Mutating a nanobody against a Hafnia YdaT family toxin

The target was a toxin YdaT family protein from Hafnia: MEIKHESIRETLRAWAVETNREYVGGLVAGAYFGLGGTELFMPMSAPTAFHVNQQKLFRWLDSYTPAARQKVRELLPAILKVLPWQRKAKLLRIATREYRLRERAVEFTNSEAKAYVDAFSETVLSAYQVNESRINQPRVFH

The starting nanobody, numbered sequentially rather than by an antibody scheme: QVQLQESGGGLVQAGGSLRLSCAASGSLSSTFISGWYRQAPGKQREFVAISGTAGTGYAGSVKGRFTISRDNAKNTVYLQMNSLEPEDTAVYYCNVYTDSQSYWGQGTQVTVSA

Computed backbone of the complex, before any changes:
Amino acid sequence: MEIKHESIRETLRAWAVETNREYVGGLVAGAYFGLGGTELFMPMSAPTAFHVNQQKLFRWLDSYTPAARQKVRELLPAILKVLPWQRKAKLLRIATREYRLRERAVEFTNSEAKAYVDAFSETVLSAYQVNESRINQPRVFH
Amino acid sequence: QVQLQESGGGLVQAGGSLRLSCAASGSLSSTFISGWYRQAPGKQREFVAISGTAGTGYAGSVKGRFTISRDNAKNTVYLQMNSLEPEDTAVYYCNVYTDSQSYWGQGTQVTVSA
């Protein structure tokens, strides 16, 4: 089950409304570097990194091109690492119905709900990494 | 407008622990981002950890060993460093991004002996 690009965009935009774009972009970029990424963002030690990195992220989120959408898919593990758990839970519910059924069937405290969502997120990330090994990259021949 | 003071560095044997502190003077927004960076002699400053109100990220080389945290009542950011290795030897810098500006501390030396 693939998480839709539009769902990622809407999730990060709603988060940015309650915070700001530099906050969202900075956390995503930091997590991306922590996962071994090197190419998508300006290094966070650079003076303009927060401004530049949010511009990159939100331009990719708003883009219809396959290349920009692939960049957002590469960022999905980083996004899931830094999303507040409630927003992560909402995003993952769109990706899987099994989480919804479990949440409805069992009363959770906030701590238990967070732990469940974080553990489930790691399972989704593991499955997503296996699927990303497939070669399915568009080529532009013009 | 924001001044940062790091402390807690020092000399420690491999396998040991240190806790770095970064006290902020001045006003921080509710959405400030804090981070830790380090620079070994002859190398570029590299990312160690970043934290917002809820999310955190870590460099792969420190994941599982280092923990970034904050105490909003004291306007202080921490880096708990466990299982230290000689390769962790560096000057550690605190960073805070608030109100569209980035602020840096002066650094604190961490030295890990074999």

None of these binders was made or assayed, so every structure and binding effect below is a prediction.

1. Y97->L, in the binder's CDR3, had a strongly negative predicted effect relative to the parent (the best design so far, here the starting one). The tyrosine had rested against target E22 and F50, whereas the leucine mutant could not be placed reliably on the target. Leucine has neither an aromatic ring to set against a phenylalanine nor a polar group to offer a glutamate, and either loss may have mattered.

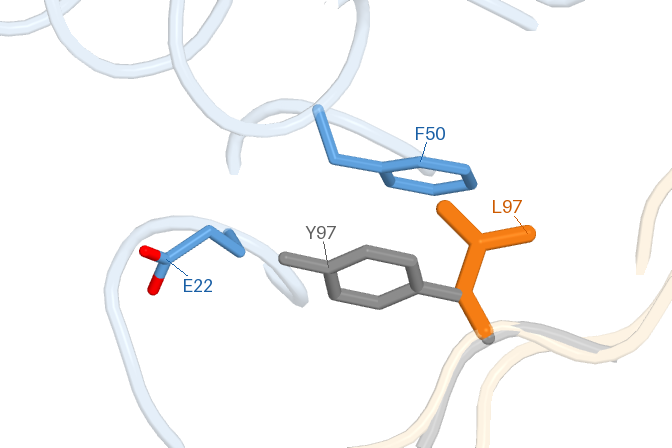
Y97->L overlaid on the parent's pose near target E22 and F50, with the old side chain gray, the new one orange and target residues blue. Only one of the repeated predictions is pictured each time, with dashes for its possible hydrogen bonds; the discussion ignores those that don't recur across predictions.

2. With G57->M in CDR2, predicted binding was much weaker. The glycine had only grazed target A31, and the mutant had no trustworthy binding mode. A long methionine was probably more than the space beside this target helix could hold.

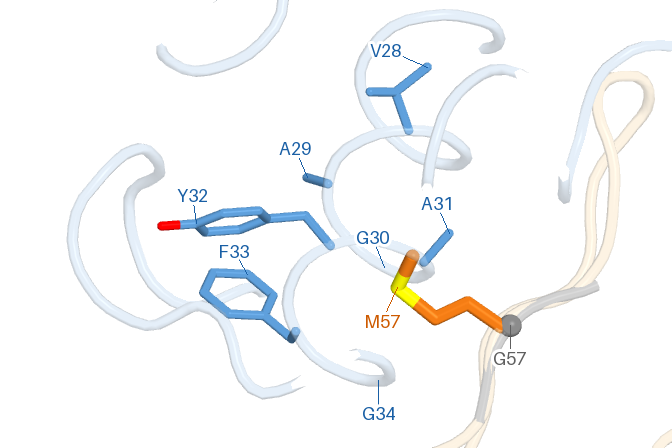
G57->M overlaid on the parent's pose, with target residues V28 through G34.

3. G52->W, also in CDR2, was predicted to be very harmful. G52 lay at the edge of contact with target Y23 and L27, and with tryptophan there the position of the binder became uncertain. The backbone may run too close to the target here to admit a side chain.

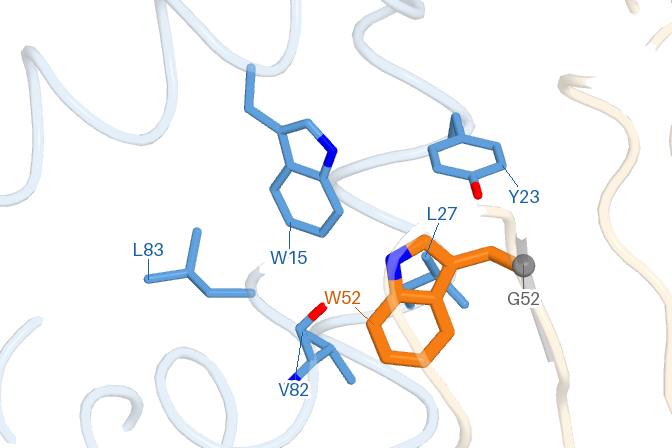
G52->W overlaid on the parent's pose near target W15, Y23, L27 and V82.

4. For I33->H in CDR1, the predicted effect was large and negative. The isoleucine had nestled against target Y23 and F50, while the histidine mutant yielded no dependable complex. A flat, polar imidazole is plausibly a poor substitute for a hydrocarbon side chain against these aromatic residues.

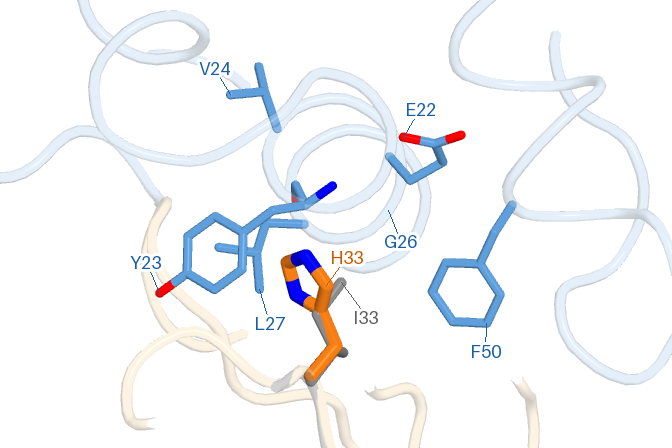
I33->H overlaid on the parent's pose near target Y23, G26, L27 and F50.

5. T31->H, in CDR1, made predicted binding much stronger, and this mutant became the parent. The threonine had touched target T19 and Y23 and hydrogen bonded to N20; histidine kept the first two contacts and dropped the bond. Elsewhere, binder S100 gained a hydrogen bond to target E22, and binder F47 traded target F33 for M44. Binder I50 lost target G30, and binder W104 lost target S45. The imidazole may fit against the target's Y23 ring better than threonine did, but with the wider interface shifting too, the contacts did not single out a cause.

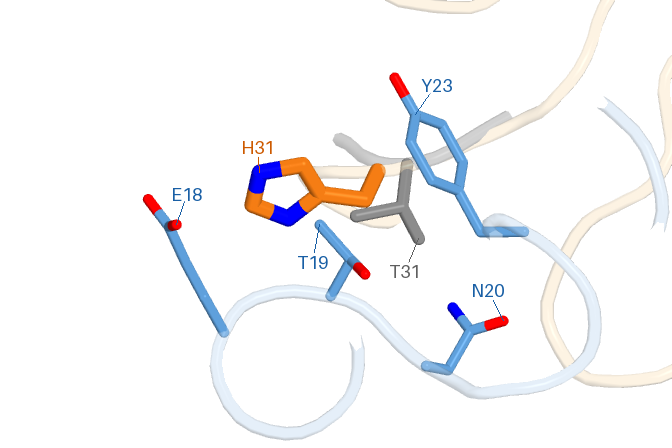
T31->H with target E18, T19, N20 and Y23.

6. Y97->H gave weaker predicted binding. In the current parent, Y97 hydrogen bonded to target E22 and lay against both E22 and F50. Histidine retained the bond and the F50 contact but lost the close fit against E22, while binder I50 regained target G30. Taken with the leucine mutant, this suggested that the position benefits from a polar aromatic side chain with the full reach of tyrosine.

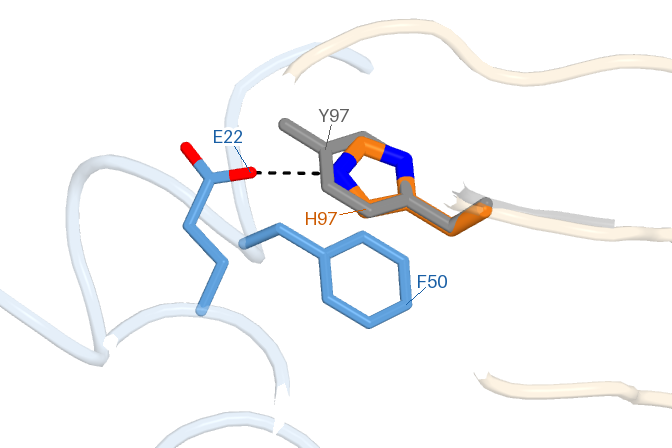
Y97->H with target E22 and F50.

7. The predicted effect of G55->L, in CDR2, was strongly negative. Leucine made real contact with target L27 and V82, which the glycine had only skimmed. However, binder F47 lost target M44, binder I50 lost target F50, and the backbone hydrogen bond between binder Y58 and target G34 disappeared. Glycine allows turn geometries that other residues resist, so the new hydrophobic contact may have come at the cost of the loop's shape.

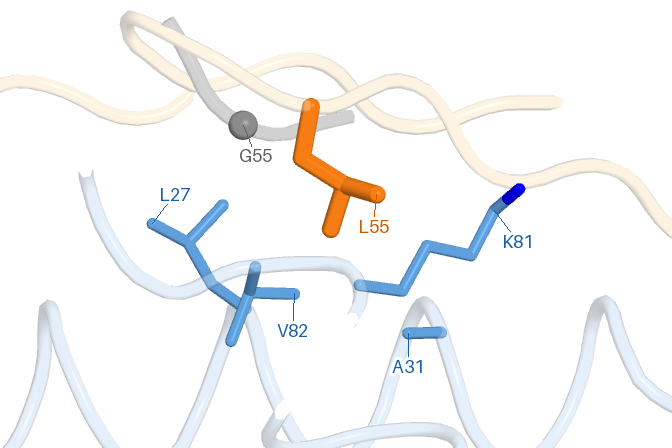
G55->L with target L27, A31, K81 and V82.

8. G57->A was predicted to be helpful and was carried forward with H31. Where glycine had just brushed target G30 and A31, the new methyl group sat against A31. Binder I33, F47 and I50 picked up target L27, G34 and G30, respectively, although binder Y37 lost target S45, and F47 and I50 lost target M44 and F50. Given the methionine result, the likely reading was a small gap with room for a methyl group but not a long chain.

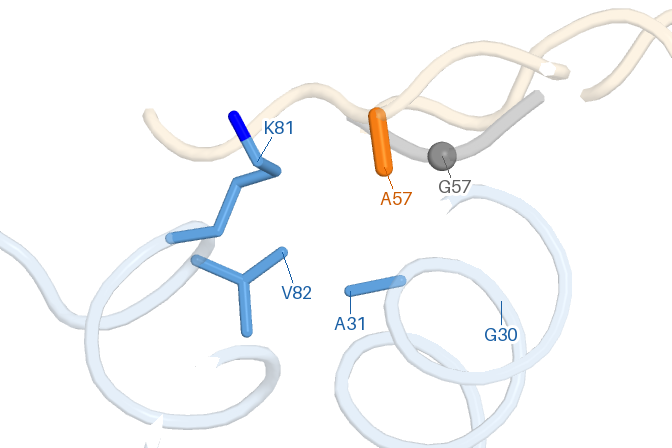
G57->A with target G30, A31, K81 and V82.

9. G52->D left predicted binding far weaker. The glycine's faint contact with target Y23 and L27 gave way to a complex too uncertain to interpret. Aspartate is much smaller than tryptophan, but it could still crowd the site, and it would put a charge beside largely nonpolar side chains.

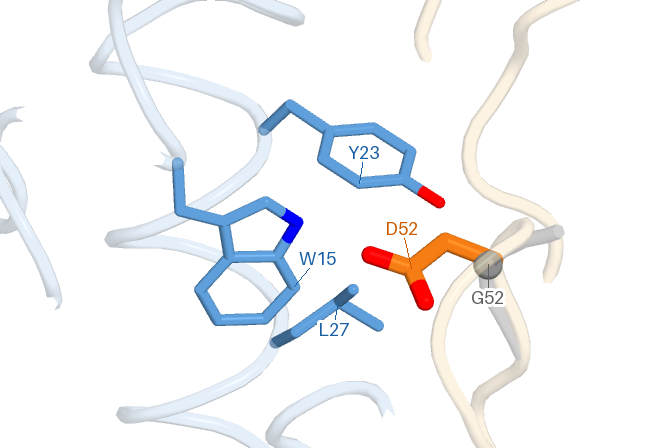
G52->D overlaid on the parent's pose near target W15, Y23 and L27.

10. In CDR2, T53->W was predicted to do substantial harm. The threonine had hydrogen bonded to target Y23 through both its backbone and its side chain, and tryptophan preserved only the backbone bond. Binder I33 also lost target G26 and L27. Removing the hydroxyl and adding bulk could each have contributed, and this mutant could not separate them.

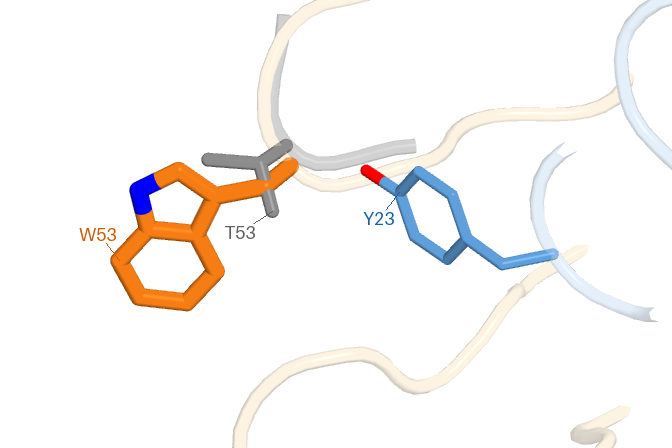
T53->W with target Y23.

11. I33->L had a positive predicted effect, so it joined H31 and A57 in the parent. Isoleucine had contacted target Y23, G26, L27 and F50, and leucine kept all but G26. In the framework, binder Y37 recovered target S45, and binder R45 settled against that serine and formed a backbone hydrogen bond to it. Meanwhile, binder F47 lost target G34, and binder I50 lost target L27 and G30. Unlike histidine, leucine kept the site hydrophobic, and moving the branch one carbon outward may have let the binder seat more comfortably.

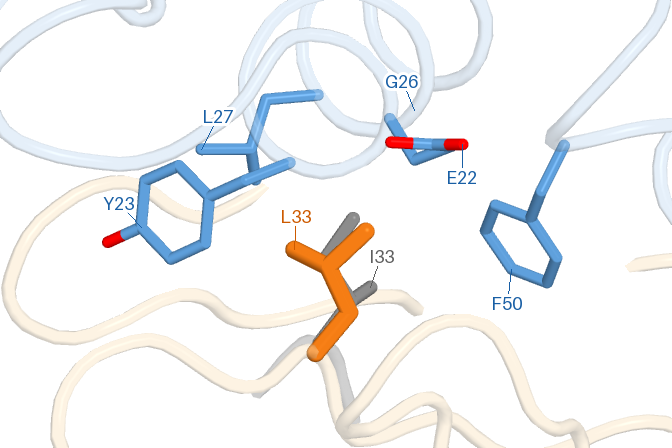
I33->L with target E22, Y23, G26, L27 and F50.

12. With I50->Y in CDR2, the predicted effect was strongly negative. The isoleucine had touched target G26 and F50; tyrosine kept F50 but exchanged G26 for M44. Binder L33 gained target G26, binder Y37 hydrogen bonded to the backbone of target M44, and binder Y97 bonded to target E22, while binder R45 lost its snug contact with target S45. Those gains gave little warning of the result. Possibly the ring was too bulky for the space against the helix.

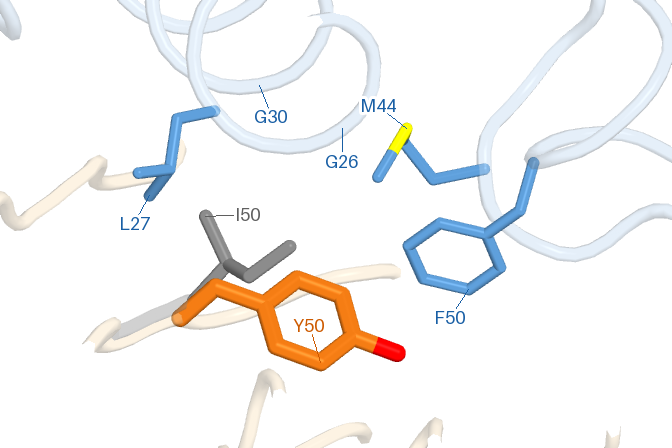
I50->Y with target G26, L27, G30, M44 and F50.

13. S51->T, in CDR2, was predicted to be harmless but brought no gain, and the parent kept its serine. Both residues made only glancing contact with target L27, and binder I50 lost target G26. The extra methyl group apparently had little to do at the interface.

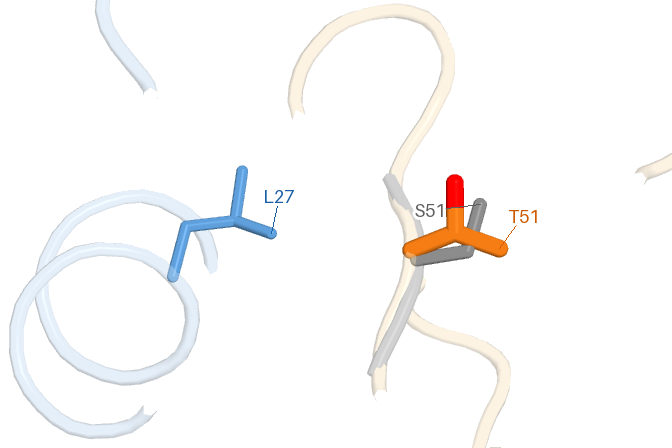
S51->T with target L27.

14. Predicted binding was much weaker with I50->F. Phenylalanine kept the isoleucine's contacts with target G26 and F50 and added L27 and M44. Binder Y37 again bonded to the backbone of target M44, and binder A54 reached target P84. The contacts alone did not explain the drop. Since tyrosine had also fared badly, the aromatic ring seemed a likelier problem than the hydroxyl.

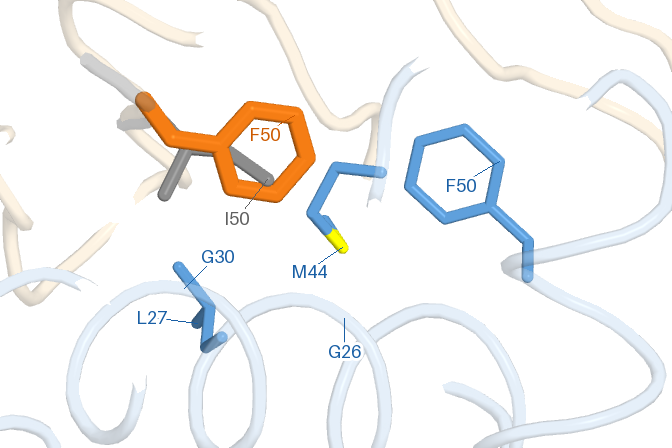
I50->F with target G26, L27, G30, M44 and F50.

15. F32->Y, in CDR1, left predicted binding about the same and was not kept. Either ring only grazed target Y23, and binder I50 lost target G26. The added hydroxyl found no partner on the target, consistent with a peripheral role for this side chain.

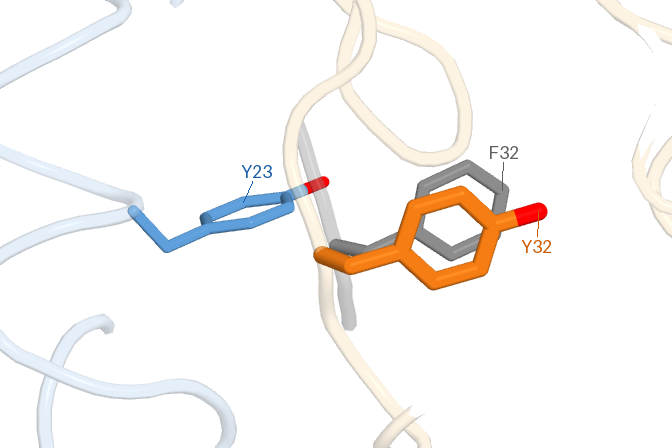
F32->Y with target Y23.

16. G55->F was predicted to be harmful. In place of the glycine's marginal contact with target L27 and V82, the ring lay against V82, L83 and P84, with no losses seen elsewhere. The penalty was milder than for leucine, though on a different parent, so size alone was an unlikely explanation. Both results fitted a loop that prefers glycine's backbone freedom.

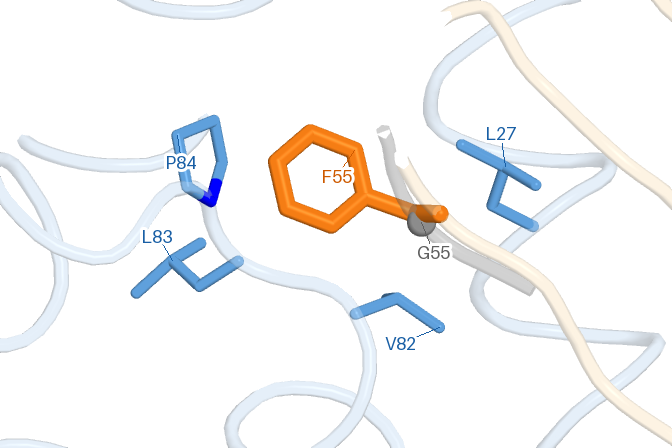
G55->F with target L27, V82, L83 and P84.

17. G52->D, tried again now that the parent carried L33, had a large negative predicted effect. As before, glycine lay just within reach of target Y23 and L27, and the aspartate mutant had no reliable placement. The mutation at binder position 33 had evidently not made this site more tolerant.

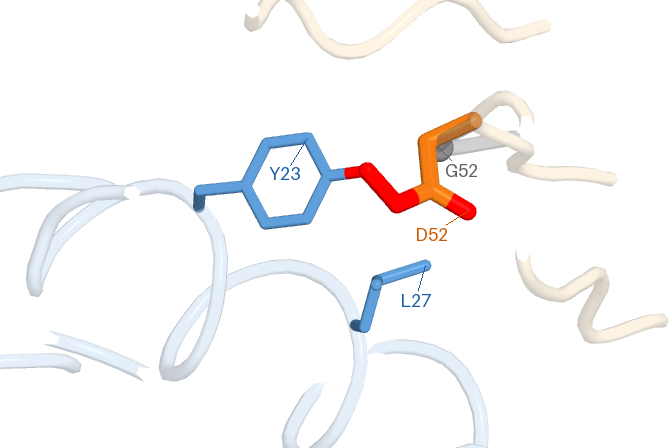
G52->D with target Y23 and L27.

18. G52->M made predicted binding far weaker. The glycine's light contact with target Y23 and L27 was replaced by an ill-defined binding mode. Methionine is uncharged and flexible and would ordinarily suit such neighbors, so its sharing the fate of tryptophan and aspartate pointed to a lack of space or a backbone need for glycine.

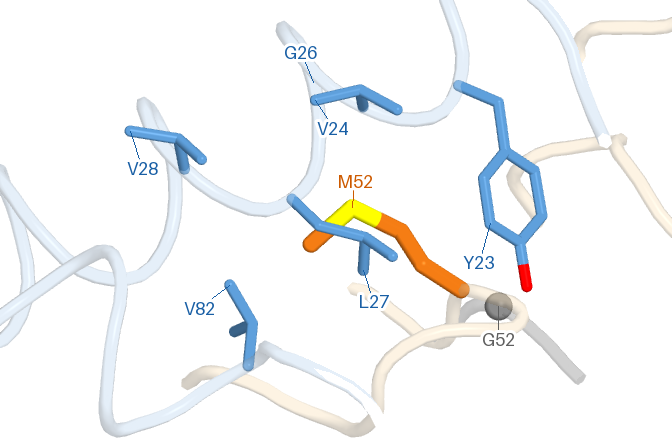
G52->M overlaid on the parent's pose near target Y23, G26, L27 and V82.

The best design overall was mutant 11, carrying T31->H, I33->L and G57->A. Its predicted binding was much stronger than that of the starting nanobody, and its interface was modelled with confidence.

Final sequence: QVQLQESGGGLVQAGGSLRLSCAASGSLSSHFLSGWYRQAPGKQREFVAISGTAGTAYAGSVKGRFTISRDNAKNTVYLQMNSLEPEDTAVYYCNVYTDSQSYWGQGTQVTVSA

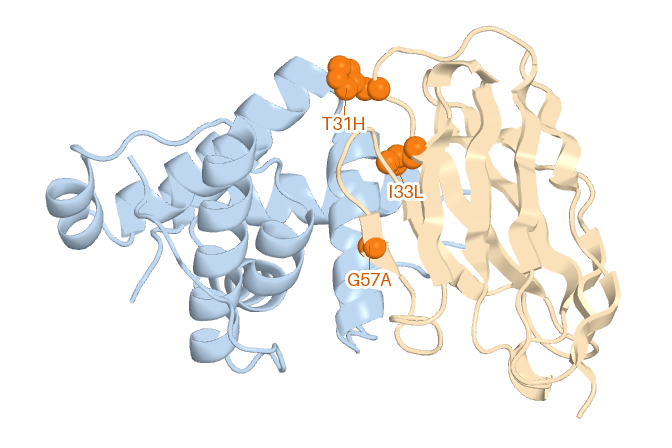
The whole final complex, with the target pale blue, the binder pale orange and the side chains that differ from the start as orange spheres.

The predictions favored a close, modestly sized fit along the target surface running from T19 to A31, together with target F50. Target Y23 was central. On the binder, it was best served by histidine at 31, which also touched target T19, by leucine at 33, which also reached target L27 and F50, and by threonine at 53, with its backbone and side-chain hydrogen bonds. Binder position 97 favored tyrosine against target E22 and F50, position 50 favored isoleucine against target G26 and F50, and position 57 favored alanine against target G30 and A31.

The binder's framework completed the modelled interface, with Y37 on target M44 and S45, R45 on target S45, F47 on target G30 and M44, and K63 bonded to the backbone of target G34. These positions were never mutated, so their preferences remained unknown.

The predictions argued against replacing the binder's glycines at 52 and 55, and against aromatic rings at 50, tryptophan at 53, methionine at 57, histidine at 33, and leucine or histidine at 97. Conservative swaps at 32 and 51 made little difference. Adding bulk to CDR2 sometimes created new contacts, but the only enlargement there that strengthened predicted binding was a single methyl group at 57.